# Tuning a helical minibinder against a DinB family protein

The starting design is a 65-residue minibinder that lays two helices against a mostly helical surface of its target, a DinB family protein from Macrococcus.

Target sequence: MISIIEPIFKQIECQVESIKMLANKVDIFMLEQEIYPGGRTCFELLTHIALIPEADLMIIKGAGKSEMDDYYHYWQKEVTSIEVFEARLELSMNILLDFYNQLEEDEMLNMKMTYWQTRQTYLDWLLVILTHLTHHRAQLYSAIKQFGDDEGLSNLFE

Starting design: MTQNEEIFQALKRSMDRAAHEYKHDPDEAKGLMKLVFNILAPFVDEETRKKMKAEYERRVKEFFN

Co-folded model of the target and the binder:
């Protein structure tokens, strides 16, 4: 594994652990609340987050729109609880880690194409995954703060 | 292209993406640009790091103007 990948994965793991802590603060009534008007519910956001590592990997490895639509449709129905969410997120992370651990240095910097015609290296894409997770963690935090008790959040990010 | 240059281009692409994706939340966009800069900076030589810092500072300044 090249040395630049390791600190990016450290940050991704930090986001994942923080997201799991946030998810344990979500009660049953919050799960059905839209994170903003017309947006995902809190449960839909968690489901999406659990899939990010594997889904984004599938995309950069060449998955097309139809394959990704089928993947999301399947998992939308299968992530049914916080426990399933955590298990799926952990599996998704292990898939991502295993792929990146096996990359050669020259492969890391080769350009790949997403199905919407954006060119990215595998290094670029790992940074995309990090920032994608960081964004959705912020959305989750904001939703919990809006609909939950602030006391449950005061020490979560420290 | 050298590894230093490849990493510099990766930073620029990441900052372009953050500016585009989060144009309506400048504080988030700036935070994500800073995160990526801090992660990548140790892996380049001093000359490239200075270029990266200058590009980051330029984009943050322009983004908020």
């Amino acid at each position: 594994m090249i040395s630049i990948i390791e600190p990016i994965f450290k940050q991704i793991e930090c986001q994942v652990e923080s997201i799991k802590m946030l998810a344990n603060k979500v009660d049953i009534f919050m799960l059905e609340q839209e994170i903003y008007p017309g947006g995902r519910t809190c449960f839909e956001l968690l489901t999406h987050i659990a899939l990010i590592p594997e889904a984004d990997l599938m995309i950069i490895k060449g998955a097309g729109k139809s394959e990704m639509d089928d993947y999301y449709h399947y998992w939308q129905k299968e992530v049914t609880s916080i426990e399933v969410f955590e298990a799926r997120l952990e599996l998704s992370m292990n898939i991502l880690l295993d792929f990146y651990n096996q990359l050669e240095e020259d492969e890391m910097l080769n350009m790949k194409m997403t199905y919407w015609q954006t060119r990215q290296t595998y290094l670029d894409w790992l940074l995309v995954i990090l920032t994608h997770l960081t964004h959705h963690r912020a959305q989750l935090y904001s939703a919990i703060k809006q609909f939950g008790d602030d006391e449950g959040l005061s020490n979560l990010f420290e | 292209m050298t590894q230093n240059e490849e990493i510099f281009q990766a930073l620029k692409r990441s900052m372009d993406r953050a500016a585009h994706e989060y144009k309506h939340d400048p504080d988030e966009a700036k935070g994500l640009m800073k995160l990526v800069f801090n992660i990548l900076a140790p892996f380049v030589d001093e000359e490239t790091r200075k270029k990266m810092k200058a590009e980051y500072e330029r984009r943050v300044k322009e983004f908020f103007n």

The binder's first helix forms a salt bridge from R13 to target D124. Its second presents a hydrophobic row of L32, L35, V36, I39, L40 and F43.

All structures and binding outcomes here are computed predictions, not measurements. Each variant changes the working design, the best binder so far, and is compared with it.

## 1. R13P and L35I

Binder R13 pairs with target D124, and binder L35 rests on target L130. Do R13P and L35I give better affinity than the working design has?

No, predicted affinity is far poorer. Proline still touches D124 without the salt bridge, isoleucine only grazes the target, and binder V36 loses target L127. Proline may also disturb the first helix, though neither change is isolated.

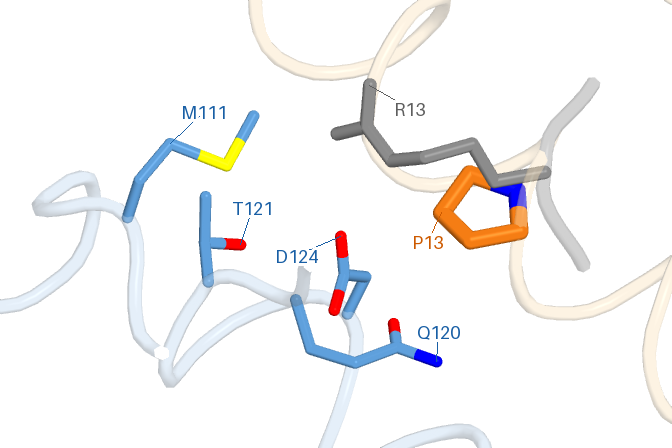
R13P near target T121 and D124, with the old side chain gray, the new one orange and target residues blue. The close-ups each come from a single predicted structure, whose polar contacts are dashed; the text goes by what most predictions agree on, which may be fewer bonds.

## 2. L35I and I39Q

On the second helix, L35 meets target L130, and I39 meets target I8 and Q11. Is L35I with I39Q affinity-enhancing, affinity-reducing or neutral?

Strongly affinity-reducing, by prediction. The binder cannot be placed reliably, so its new contacts are unknown. A polar glutamine may be a poor partner for hydrophobic target I8.

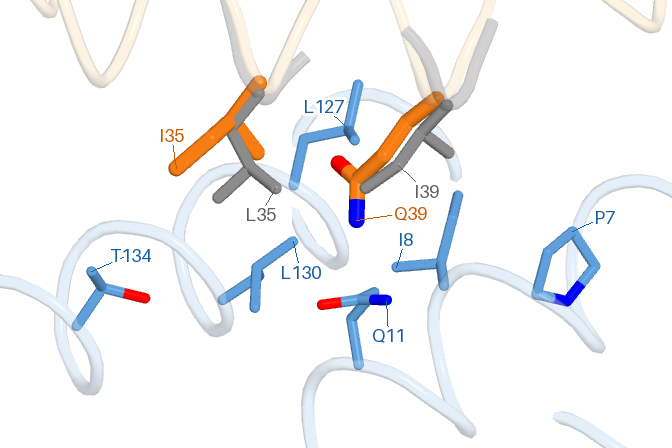
I39Q and L35I laid onto the earlier pose, near target I8, Q11 and L130.

## 3. E28Y

E28, on the binder's second helix, lies against target H135 and hydrogen-bonds to it. Does E28Y help or harm binding?

It harms predicted binding. Tyrosine contacts target T134 and H135 and hydrogen-bonds to the latter's backbone, while binder L32 loses T134. The ring may gain its contacts at a neighbour's expense.

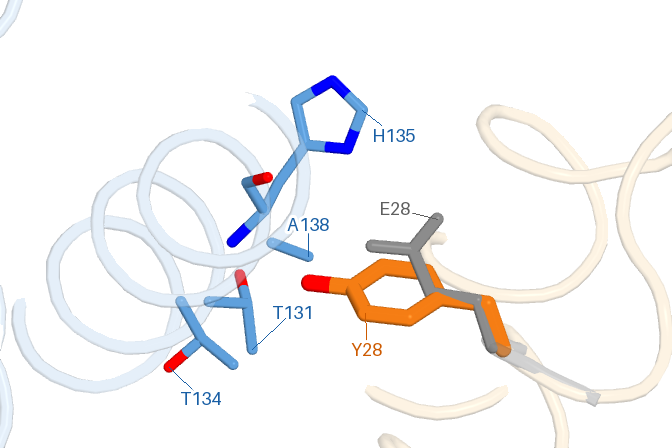
E28Y beside target T134, H135 and A138.

## 4. E28N

E28N puts a shorter, neutral amide in place of the glutamate bonded to target H135. Where does this variant land relative to the working design?

Below it in predicted binding. Asparagine only brushes H135, although binder L35 gains target Q11. It is probably too short to keep the hydrogen bond in this pose.

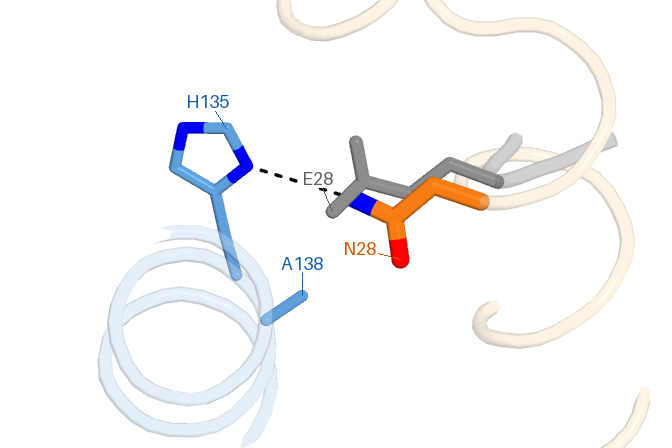
E28N with target H135 and A138.

## 5. I7M and L35S

I7 on the first helix touches target I4, and L35 on the second touches target L130. Would I7M with L35S bind more weakly or more strongly?

Much more weakly, the prediction suggests, and no dependable pose emerges. Small, polar serine plausibly breaks the hydrophobic row, but methionine's share is unknown.

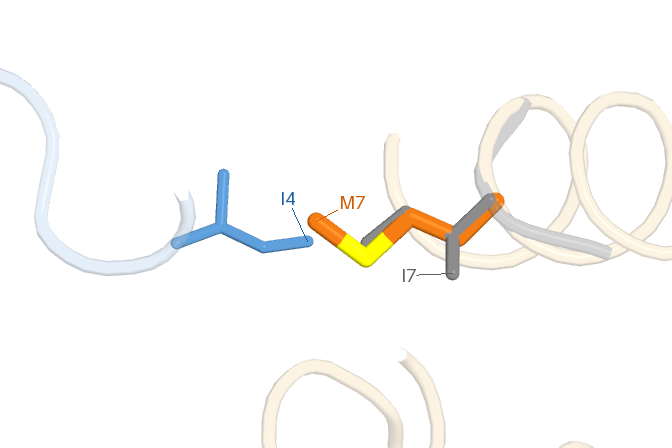
I7M laid onto the earlier pose, beside target I4.

## 6. E28L and L35T

Binder E28 bonds to target H135, while binder L35 covers target L130. Do E28L and L35T strengthen, weaken or preserve binding?

They weaken it, by the computed estimate. Leucine touches H135 without a hydrogen bond, and threonine scarcely reaches L130. Either loss could outweigh binder I39's added contact with target P7.

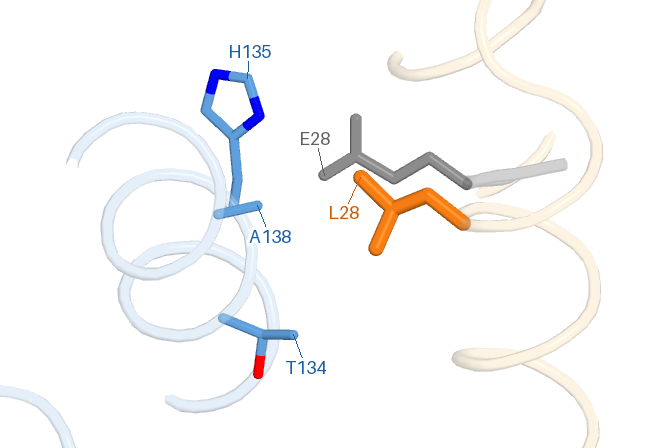
E28L near target T134, H135 and A138.

## 7. E6D

E6, on the binder's first helix, leans on target L109. Does E6D give better affinity?

No, predicted affinity is about equal, and the change is not kept. Aspartate retains the charge and the L109 contact, suggesting that the extra length matters little.

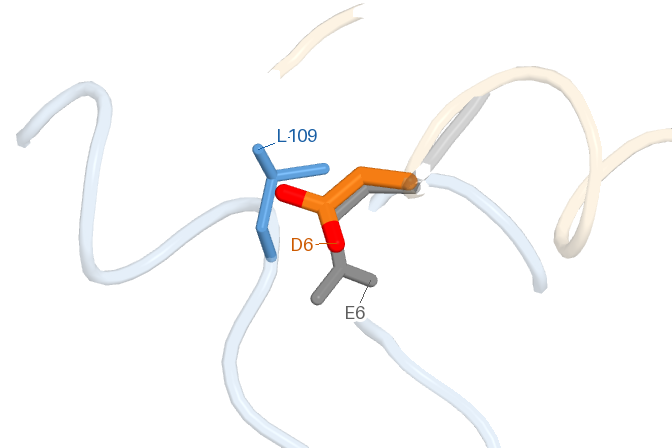
E6D next to target L109.

## 8. R13S and I39V

Binder R13 bridges to target D124, and binder I39 sits against target I8 and Q11. Do R13S and I39V count as enhancing, reducing or neutral for affinity?

Reducing, as modelled. Serine only skims target Q120 and D124, valine keeps isoleucine's partners, and binder L35 gains target T134. The missing salt bridge is a likely cost, though valine's smaller size may contribute.

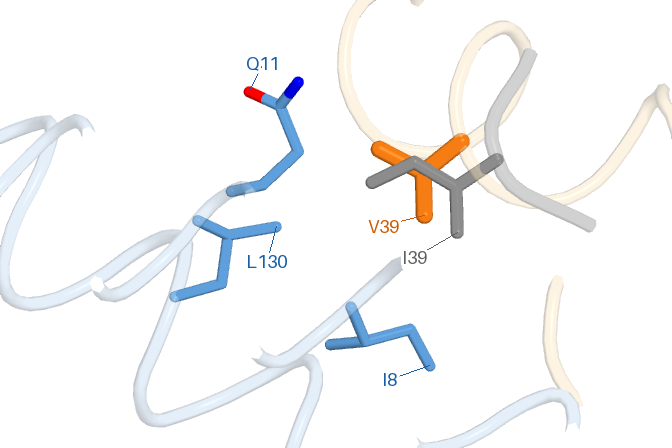
I39V with target I8, Q11 and L130.

## 9. I39E and F43I

Binder I39 contacts target I8 and Q11, and a turn later F43 spans target S3, I4 and P7. Do I39E and F43I help or harm?

They greatly harm predicted binding. Glutamate keeps only Q11 and isoleucine only I4. Binder V36 loses target L127 and binder L40 loses target I4, although binder Q3 and S14 gain contacts. A charge in the hydrophobic row and the loss of a broad ring probably unsettle the second helix.

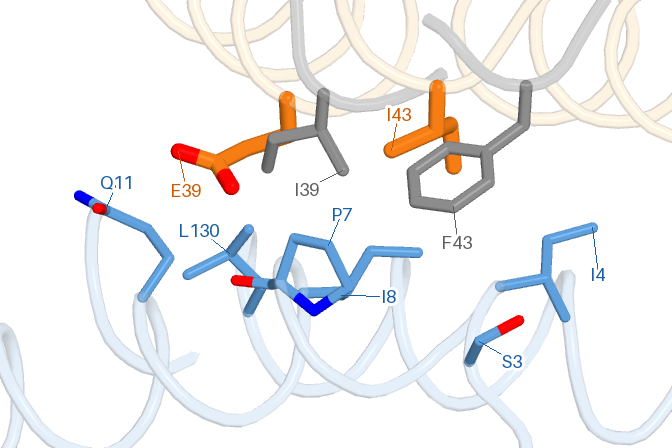
I39E and F43I among target I4, P7, I8 and Q11.

## 10. L35T

L35T alone replaces the leucine resting on target L130. Where does this variant land against the working design?

Below it in modelled affinity. Threonine makes only glancing contact with L130, probably because it offers less hydrophobic reach. This change could therefore account for the decline in variant 6.

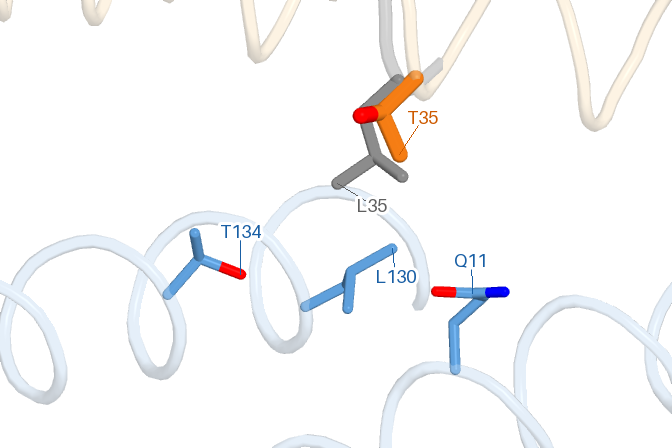
L35T near target Q11, L130 and T134.

## 11. V36I and L40Y

Binder V36 and L40 both meet target L127, and L40 also meets target I4. Would V36I with L40Y bind more weakly or more strongly?

Far weaker binding is expected. Tyrosine reaches target I4, L123 and L127, but isoleucine has no lasting contact, and binder E28, L32 and I39 all lose packing. The larger side chains may prop the second helix away from the target.

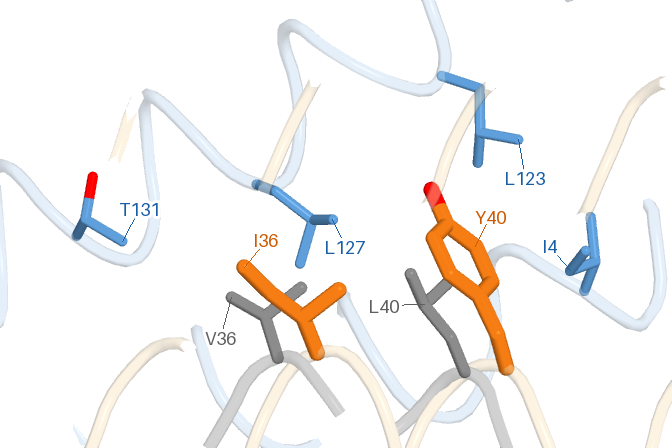
L40Y and V36I by target I4, L123 and L127.

## 12. R17F and E21K

On the binder's first helix, R17 lies against target V128, while E21 has no regular partner. Do R17F and E21K strengthen, weaken or preserve binding?

They strengthen it, by prediction, and both enter the working design. Phenylalanine contacts target W125 and V128, while lysine just brushes target H132. An aromatic ring plausibly suits that hydrophobic patch, but the charge reversal at binder position 21 may also matter.

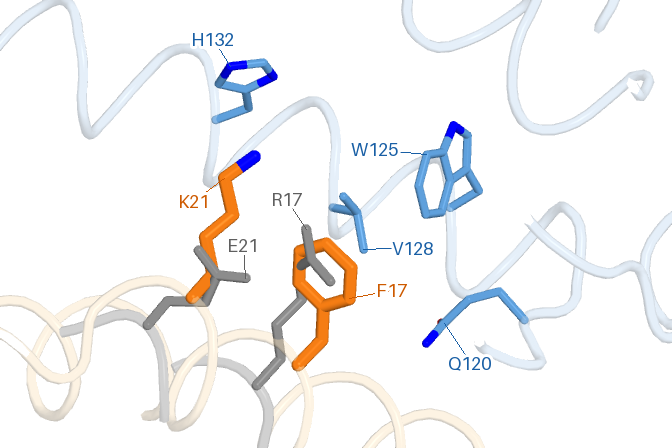
R17F and E21K with target W125, V128 and H132.

## 13. L32I and F43R

Binder L32 touches target T131 and T134, and binder F43 now covers target I4 and P7. Do L32I and F43R improve on the new working design's affinity?

No, predicted affinity is poorer. Isoleucine keeps only T131, arginine still reaches I4 and P7, and binder I7 loses target I4. Isoleucine's different branching and a charge beside nonpolar residues are both plausible costs.

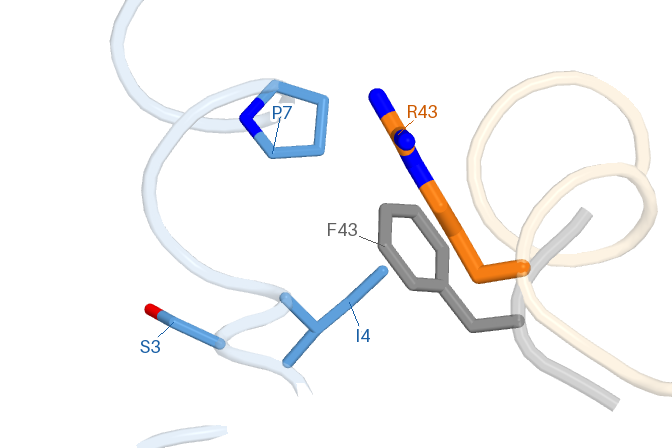
F43R beside target S3, I4 and P7.

## 14. L35G

L35G removes the side chain that meets target L130. Is it affinity-enhancing, affinity-reducing or neutral?

Sharply affinity-reducing in the prediction, with no trustworthy placement of the binder. Glycine probably both leaves a gap in the hydrophobic row and makes the helix less stable.

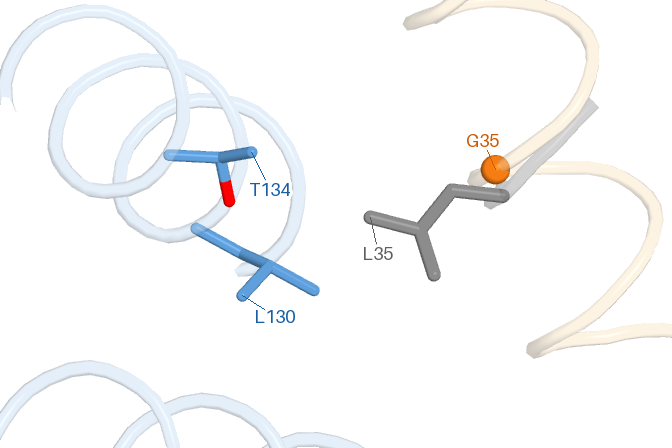
L35G near target L130 and T134.

## 15. K21Y and I39Q

Binder K21 grazes target H132, and binder I39 rests on target I8 and Q11. Do K21Y and I39Q help or harm?

They severely harm predicted binding, and the pose is too uncertain to read. Variant 2 shares I39Q and fares similarly, which casts suspicion on glutamine without isolating it.

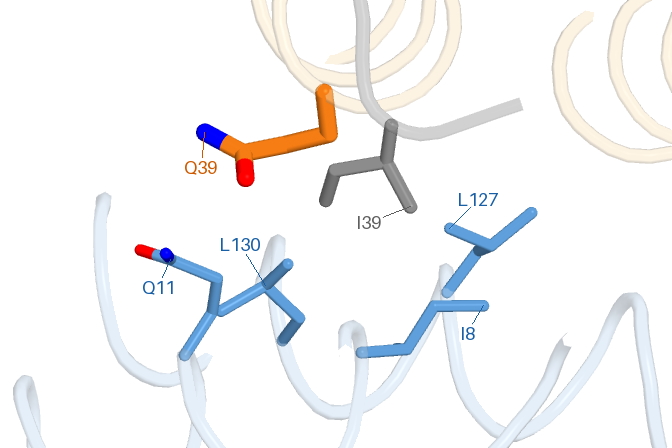
I39Q with target I8, Q11, L127 and L130.

## 16. Y22L

Y22, on the binder's first helix, lies against target H135. Where does Y22L land relative to the working design?

Above it in predicted binding, so the change is kept. Leucine contacts target T134 and H135, and the pose shifts. Binder A10, S14 and F17 gain target L123, L127 and T131 respectively, while F17 leaves target W125 and binder E28 lets go of H135. The smaller side chain may let the first helix settle closer.

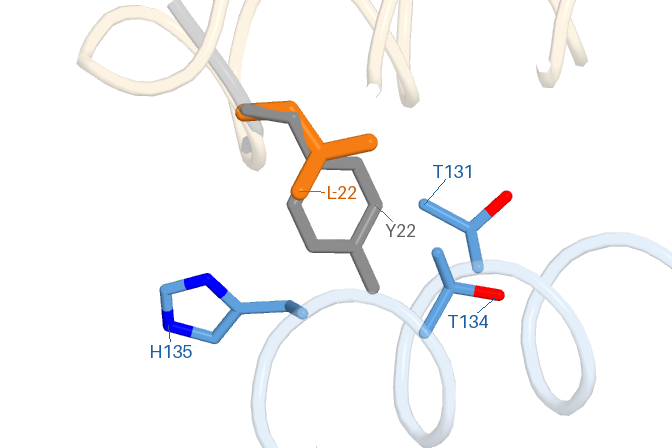
Y22L near target T131, T134 and H135, with the old binder laid onto the new pose.

## 17. E28L and L35I

In the shifted pose, binder E28 forms a salt bridge with target R137, and binder L35 touches target Q11. Do E28L and L35I strengthen, weaken or preserve binding?

They strengthen it, by the computed estimate, and both are kept. Leucine meets target T134 and F157, isoleucine meets target Q11 and F157, and binder L32 gains T134. Hydrophobic packing around F157, a loop residue, seems to outweigh the lost salt bridge. Both changes appear earlier in poorer variants, but with different companions and before the pose shifts.

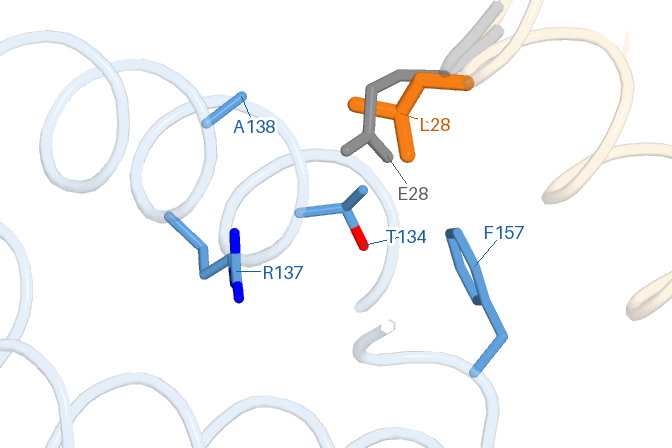
E28L among target T134, R137, A138 and F157.

## What does this target want from a binder?

The best design carries R17F, E21K, Y22L, E28L and L35I. It is predicted to bind far better than the start, and its interface is modelled with confidence.

Final design: MTQNEEIFQALKRSMDFAAHKLKHDPDLAKGLMKIVFNILAPFVDEETRKKMKAEYERRVKEFFN

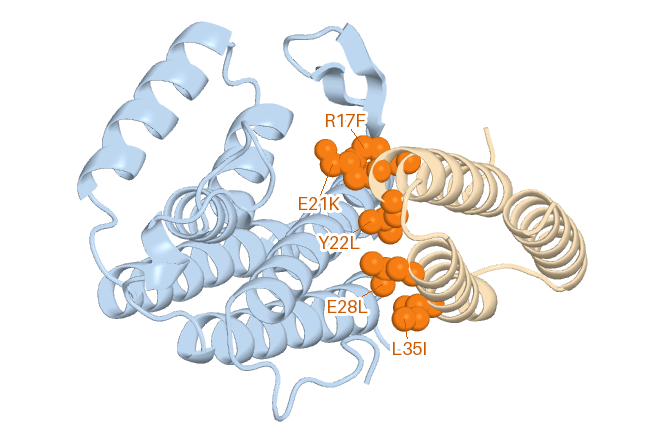
The whole final complex, with the target pale blue, the binder pale orange and side chains that differ from the start as orange spheres.

The predictions favor an unbroken hydrophobic face on the binder's second helix. L28, L32 and I35 gather around target F157, and V36 meets target L127. Binder I39, L40 and F43 cover the target's N-terminal stretch, including I4, P7, I8 and Q11.

On the binder's first helix, they favor arginine at 13 opposite target D124, and leucine over tyrosine at 22 beside target H135. Phenylalanine at 17, on target V128 and T131, and lysine at 21, by target T131 and H135, are supported as a pair. Small binder residues A10 and S14 lie against target L123 and L127, and binder position 6 accepts either acidic residue.

The predictions disfavor small or polar side chains at binder position 35. Paired changes also argue, less directly, against polar residues at 39, giving up R13 or F43, and enlarging 36 and 40 together. The preference at binder position 28 appears to depend on the pose: glutamate while it can bond to target H135, and leucine, alongside I35, once target F157 is within reach.